Q: The target is the hydrolase TatD from Candidatus Moranbacteria.

Target sequence: MIDTHAHLDFKDFDQDREEVIQRFFSQGGKAIINIGVNLERSRKSIEIAEAHENIFAAVGFHPEYFTKHITHKMEQEFAELKKMAKNKKVVAIGETGLDYFSHTGEPISEVQKENQKKGFLAQIEIAKELGLPVIVHCREAWDDLYEIISGFNQSSDSVSSKVRPSPPALHEERGSSKPSFPKFVLHCYSGERKDTEKFLKLPNVWFSFSGNITYPKPAERAEKLAEAVKMIPLDRIMLDSDAPFLAPQNIRGKRNEPIFVKYIAKYIAESKKICEEQVVKKTNKNAIDFFRLGQLG

Starting minibinder: MKNLIIEVDTEAAREKALKIVKNYAKETGAEVKQIPAPGGLSEYSLAFQLEPDDADDLYDYAYDAVAHDEETREATIYIVEDA

A model of the two together, with the target as the first chain:
């Protein structure tokens, strides 16, 4: 199993972080991608990745950073992020994206939405320059996300009017800087049918699922998530824990951890009517190829 | 019934945690009863009693909300069974 999205740097793991990591690898885990949400957390994510052979890092600014921190020194912060992203353990830019949800009922302003879009675009440009994929957070912003991401999708062959369906954009062999646009994984995917139909047409988009897909209630939310899992082909799916958040249903109300992606794999296998081994094997391959993880020892 | 505990150390964090829980109850229609926080916690700490499934849902909702906010990032959220 590969956990493509964990926050092992969070205080929730301060007492047993190493035990959590060893439990994952001892029970058939292959890799963890640890995700930064600002400069400080990105630096800690690199530190964890440097301490473990099969832990990797992503570095980025979560969209909520831009709703609270509006400064004209963002160029300096993005320059530092780009410097961090050159570390050999960094495999992606993220977590970045858009979040228009409010836990307090106070609506996000148009200025705050614009700041999020600017921060997201700036991080996509860094990813494009460095040849790195992007880990995307999205909540209640699916139309704006599609508008932005579709502007970075030019994998189609344009020389012929008789165009066969294009495969997902693949990395050129050692071509390095040839890809003109990055790959995206929509982390903890929760789009509706209309969103999923649009994103599936983009060859450079992948999807990862978290423990919330296992929740039976409320029924309407469960049905939307179940539909997304059924619609999205297995070759575009990855597993993510979002630990310490979103523990699968049988653990809900307690701290999540990377090993619990096994319950996500089980749910996907049941939904697609295939065995769990096939889900694990394919999602591992998808993650290795997407993040260029190489050989996992 | 389950009890959800939100440990916070400041009045500002308490006020934000209360807004989060009140908005959850408003948006979902869940019955949320504030109860006295357990002894030995800060004076700002909060406790709520809910049906088991609602307590789990509020746990996820509140945890997501507090973890990404500098004001509430140090909050600790957990569930205990009603004794």
């Amino acid at each position: 199993m590969i956990d493509t999205h964990a926050h092992l740097d969070f205080k929730d793991f301060d007492q047993d972080r190493e035990e959590v990591i060893q439990r994952f690898f001892s029970q058939g885990g292959k890799a963890i991608i640890n995700i930064g949400v600002n400069l400080e957390r990105s630096r800690k994510s690199i530190e964890i990745a440097e301490a473990h052979e099969n832990i990797f890092a992503a570095v980025g600014f979560h969209p909520e950073y831009f709703t609270k921190h509006i400064t004209h020194k963002m160029e300096q912060e993005f320059a530092e992020l780009k410097k961090m992203a050159k570390n050999k353990k960094v495999v992606a830019i993220g977590e970045t994206g858009l979040d228009y949800f409010s836990h307090t009922g106070e609506p996000i302003s148009e200025v705050q939405k614009e700041n999020q879009k600017k921060g997201f675009l700036a991080q996509i440009e860094i990813a494009k320059e460095l040849g790195l994929p992007v880990i995307v957070h999205c909540r209640e912003a699916w139309d704006d996300l599609y508008e932005i991401i579709s502007g970075f999708n030019q994998s189609s062959d344009s020389v012929s009017s008789k165009v066969r369906p294009s495969p997902p954009a693949l990395h050129e062999e050692r071509g390095s800087s040839k890809p003109s646009f990055p790959k995206f994984v929509l982390h903890c995917y929760s789009g509706e049918r209309k969103d999923t139909e649009k994103f599936l047409k983009l060859p450079n988009v992948w999807f990862s699922f978290s423990g919330n897909i296992t929740y039976p209630k409320p029924a309407e939310r469960a049905e939307k998530l179940a539909e997304a899992v059924k619609m999205i082909p297995l070759d575009r799916i990855m597993l993510d824990s979002d630990a310490p958040f979103l523990a699968p249903q049988n653990i809900r109300g307690k701290r999540n951890e990377p090993i619990f992606v096994k319950y996500i794999a089980k749910y996907i296998a049941e939904s697609k009517k295939i065995c769990e081994e096939q889900v694990v094997k394919k999602t591992n391959k998808n993650a290795i190829d997407f993040f260029r993880l190489g050989q996992l020892g | 019934m389950k009890n959800l505990i939100i440990e916070v150390d400041t009045e500002a964090a308490r006020e934000k945690a209360l807004k989060i829980v009140k908005n959850y109850a408003k948006e979902t229609g869940a019955e949320v009863k504030q109860i006295p926080a357990p002894g030995g916690l800060s004076e700002y700490s909060l406790a709520f009693q809910l049906e088991p499934d609602d307590a789990d849902d509020l746990y996820d909702y509140a945890y997501d909300a507090v973890a990404h906010d500098e004001e509430t990032r140090e909050a600790t959220i957990y569930i205990v069974e009603d004794a």

A: None of these binders has been made or tested, so structures and binding outcomes alike are computed.

Q: Is the binder mutant I20M+R73S+I79T an improvement on the starting design?

A: No, it's a predicted step backward. Position 20, in the first helix, still only grazes the target's H103, as loop position 73 does K11. T79, on the third strand, gains a hydrogen bond to the target's G253 backbone. These contacts don't explain the decline.

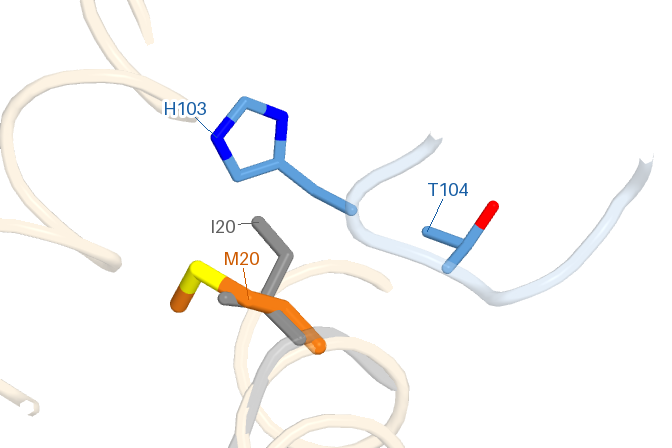
I20M beside H103 and T104, with the old side chain gray, the new one orange and target residues blue. Here and below, any dashes link polar atoms that lie close in one sampled model; the text counts only contacts that most of the models share.

Q: Does D56Y+R73S+I79T disrupt association with the target?

A: Yes, in the model. Y56, in the second helix, adds a backbone hydrogen bond to the target's R252 and leans on G253. However, the binder's Y59 loses G253, and its H68 trades the target's F245 for H62. No single swap can be blamed.

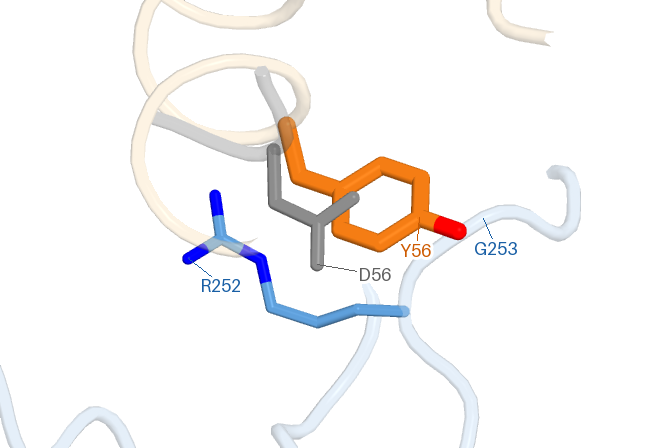
D56Y with the target's R252 and G253.

Q: Does D56S+D60N+Y63F hold on more tightly?

A: Seemingly not; its predicted grip loosens sharply, and no reliable bound structure emerges. The swaps remove the charge pairing D60 with the target's R252 and the hydroxyl through which Y63 can bond to the target's D12. Either loss could matter.

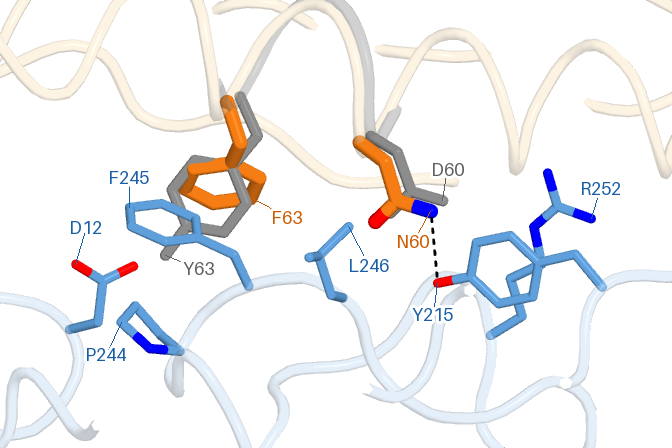
D60N and Y63F near the target's D12, Y215, F245 and R252.

Q: Is D60E alone an improvement?

A: No, it's expected to bind less well. Glutamate keeps the hydrogen bond to the target's Y215 and the salt bridge to R252. The contacts give no clear cause, though the longer side chain may fit less comfortably.

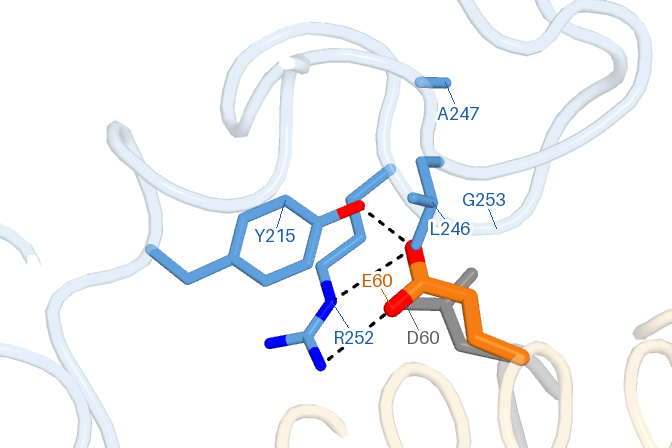
D60E with the target's Y215 and R252.

Q: Does A67G disrupt association?

A: Yes, computed binding weakens. A67, late in the second helix, rests its methyl group against the target's F245. Glycine gives up that contact and may also loosen the helix.

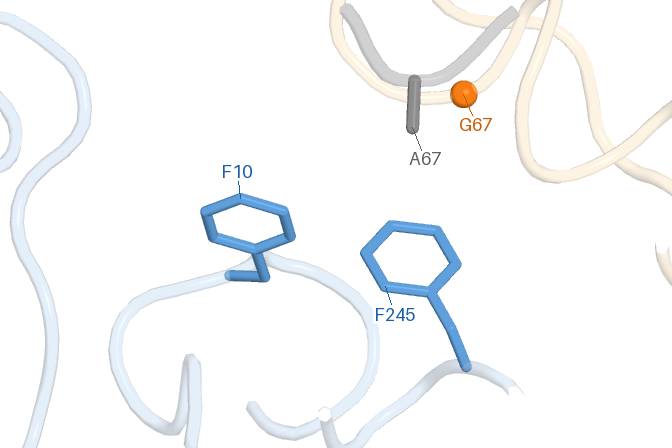
A67G beside the target's F10 and F245.

Q: Does E74K hold on more tightly?

A: Seemingly not; the modelled grip stays similar. Either side chain at this loop position only brushes the target's K11, probably why reversing the charge matters so little.

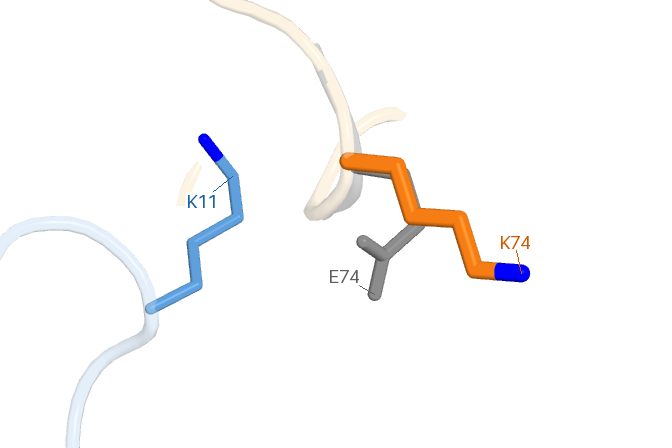
E74K near the target's K11.

Q: Is H68F an improvement?

A: Yes, a predicted improvement, and it becomes the best design so far. Just past the second helix, histidine touches the target's F245 and makes a backbone hydrogen bond with K68. Phenylalanine drops that bond but nestles against the target's F10, V37, H62 and F245. A nonpolar ring likely suits this largely hydrophobic patch.

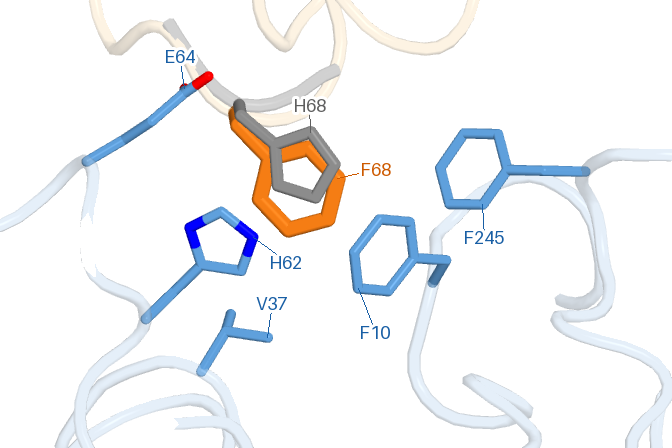
H68F among the target's F10, V37, H62 and F245.

Q: With F68 in place, does I20P+Y59E+F68Y disrupt association?

A: Yes, severely, according to the prediction, which finds no dependable way for it to bind. Proline may break the first helix, glutamate removes the ring lying against the target's G253 and K254, and tyrosine brings a hydroxyl to the hydrophobic patch. Their effects can't be separated.

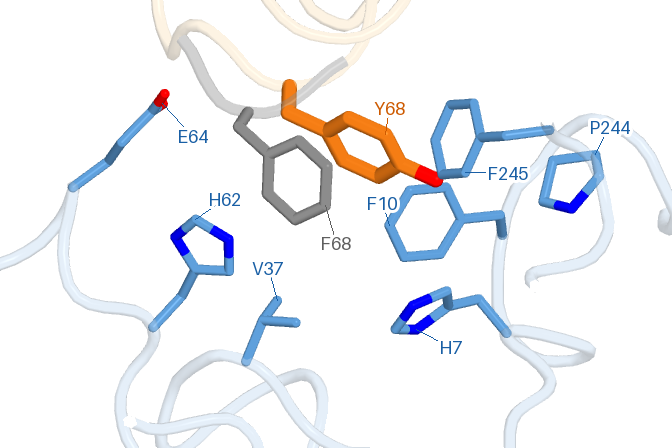
F68Y laid onto the earlier design's pose, near the target's F10, V37, H62 and F245.

Q: Does D57N hold on more tightly than the best design so far?

A: Seemingly not; its computed grip loosens. D57, in the second helix, forms salt bridges with the target's R221 and R252. Neutral asparagine offers only hydrogen bonds, suggesting that these arginines favor a negative partner.

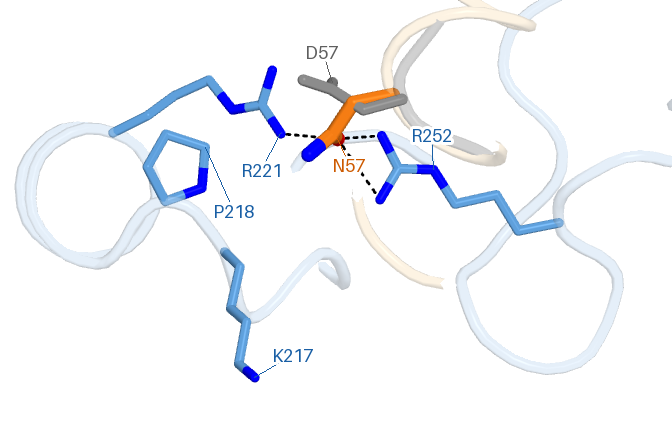
D57N with the target's R221 and R252.

Q: Is E74D an improvement?

A: No, it's predicted to be on par. Aspartate, like glutamate, scarcely reaches the target's K11, so length seems as unimportant here as charge.

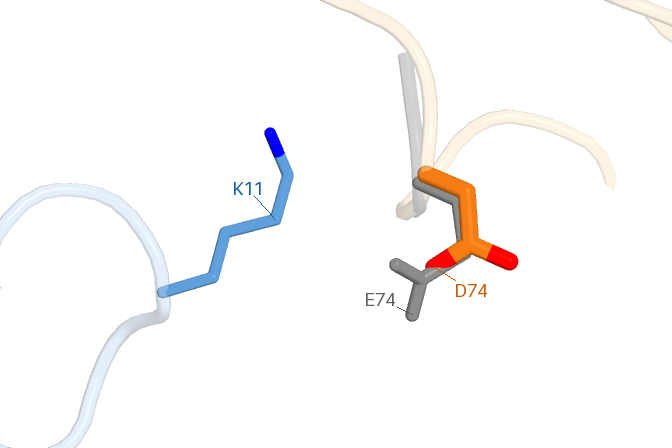
E74D near the target's K11.

Q: Does D60E+E74A+I79W disrupt association?

A: Yes, modelled binding falls steeply. E60 keeps the target's Y215 and touches L246, but this time loses the R252 salt bridge. A74 remains peripheral and W79 finds no lasting contact. The binder's Y59, Y61 and Y63 each lose a contact too, so the damage may be shared.

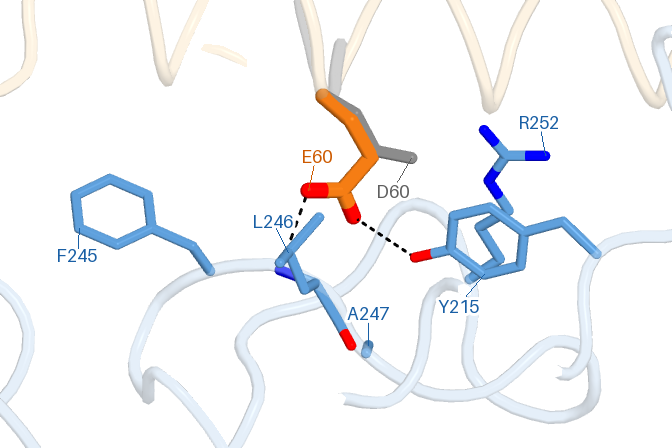
D60E with the target's Y215, L246 and R252.

Q: Does A67I hold on more tightly?

A: Seemingly not; the expected grip is much looser. Isoleucine reaches the target's F10 as well as F245, but the binder's F68 loses both. The larger side chain probably crowds its neighbor out.

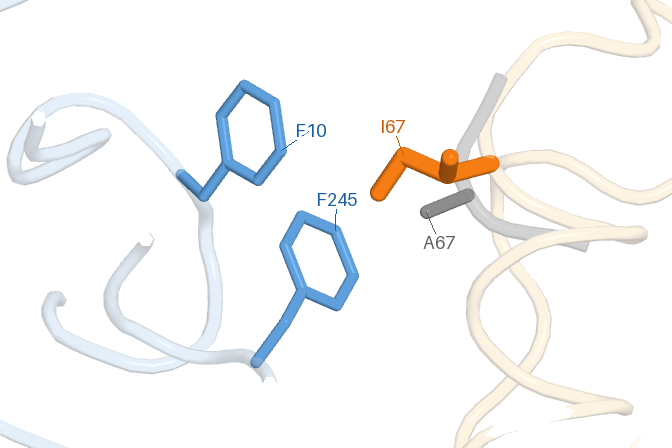
A67I against the target's F10 and F245.

Q: Is R73F an improvement?

A: No, the prediction is a step backward. In the best design so far, R73 forms a salt bridge with the target's E40. Phenylalanine makes no stable contact, and the binder's nearby A75 loses its backbone bond to the target's K11. The arginine may help anchor this loop.

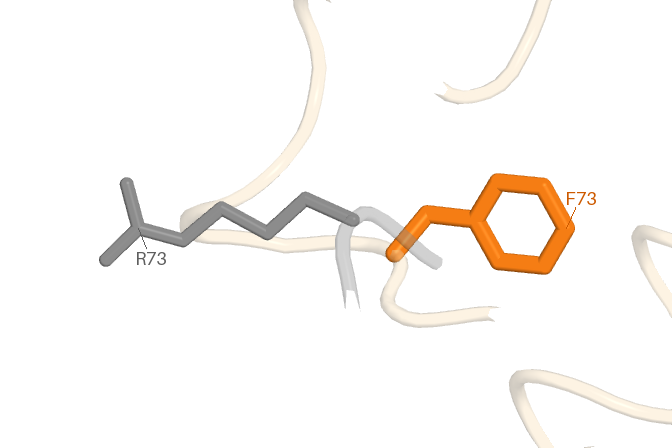
R73F, with the old binder laid onto the new pose and no target residue close enough to draw.

Q: Does I20S disrupt association?

A: Yes, it's computed to bind worse. Serine sits against the target's H103, which isoleucine only skims, yet the binder's Y61 loses its bond to the H103 backbone and F68 loses the target's F10. Isoleucine may matter mainly for supporting the binder's fold.

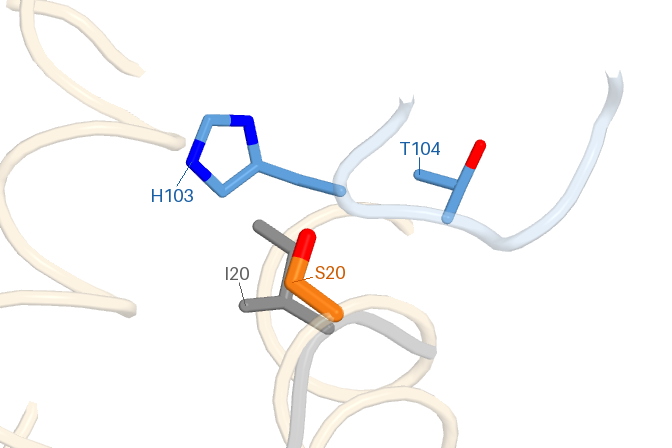
I20S beside the target's H103 and T104.

Q: Does D56L+D57E+Y63R hold on more tightly?

A: Seemingly yes, by prediction, and it becomes the best design so far. L56 still lies against the target's R252, and E57 preserves the salt bridges to R221 and R252. R63 replaces tyrosine's hydrogen bond to the target's D12 with a salt bridge, keeping F245 but losing P244. That charge pair plausibly helps, though none of these swaps is tried alone.

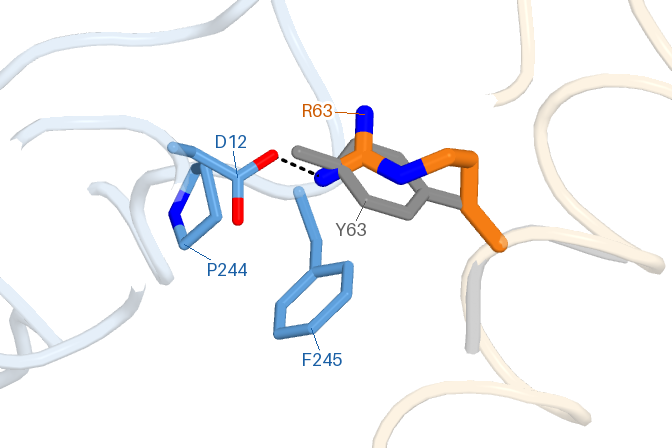
Y63R with the target's D12, P244 and F245.

Q: Is E27L+A55V+T72I an improvement on that?

A: No, it comes out on par in the model. L27, in the first helix, settles against the target's F101, which glutamate hardly touches. Positions 55 and 72 make no persistent target contact before or after. The added hydrophobic bulk brings no evident net gain.

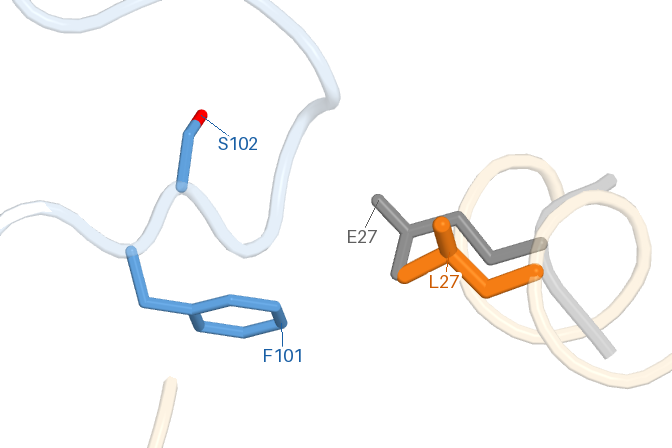
E27L near the target's F101 and S102.

Q: Which design is best overall?

A: The one carrying H68F+D56L+D57E+Y63R. It is predicted to bind far better than the start, with a confidently modelled interface.

Final sequence: MKNLIIEVDTEAAREKALKIVKNYAKETGAEVKQIPAPGGLSEYSLAFQLEPDDALELYDYARDAVAFDEETREATIYIVEDA

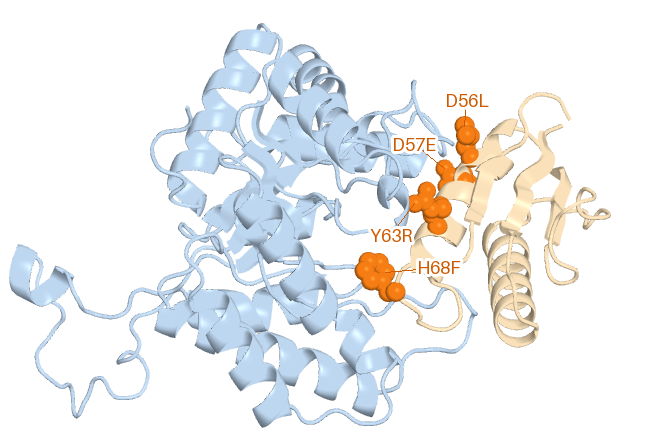
The whole final complex, with the target pale blue, the binder pale orange and side chains that differ from the start as orange spheres.

Q: What does this target want from a binder?

A: The predictions favor a second helix that matches the target's charges. That means an acid at binder position 57 for the target's R221 and R252, and aspartate at 60 for R252. The best design also pairs its D53, R63 and D64 with the target's K217, D12 and R139, respectively.

For packing, they favor phenylalanine at 68 against the target's F10, V37 and H62, with a small alanine at 67 on F245. The binder's L56 and Y59 cover the target's R252 to K254, while K19, N23 and Y61 engage the loop from F101 to E106. Isoleucine at 20 and arginine at 73 are worth keeping, whereas 74 tolerates either charge.

The predictions argue against neutralizing 57, lengthening 60, putting glycine or a bulky residue at 67, or placing serine at 20 or phenylalanine at 73.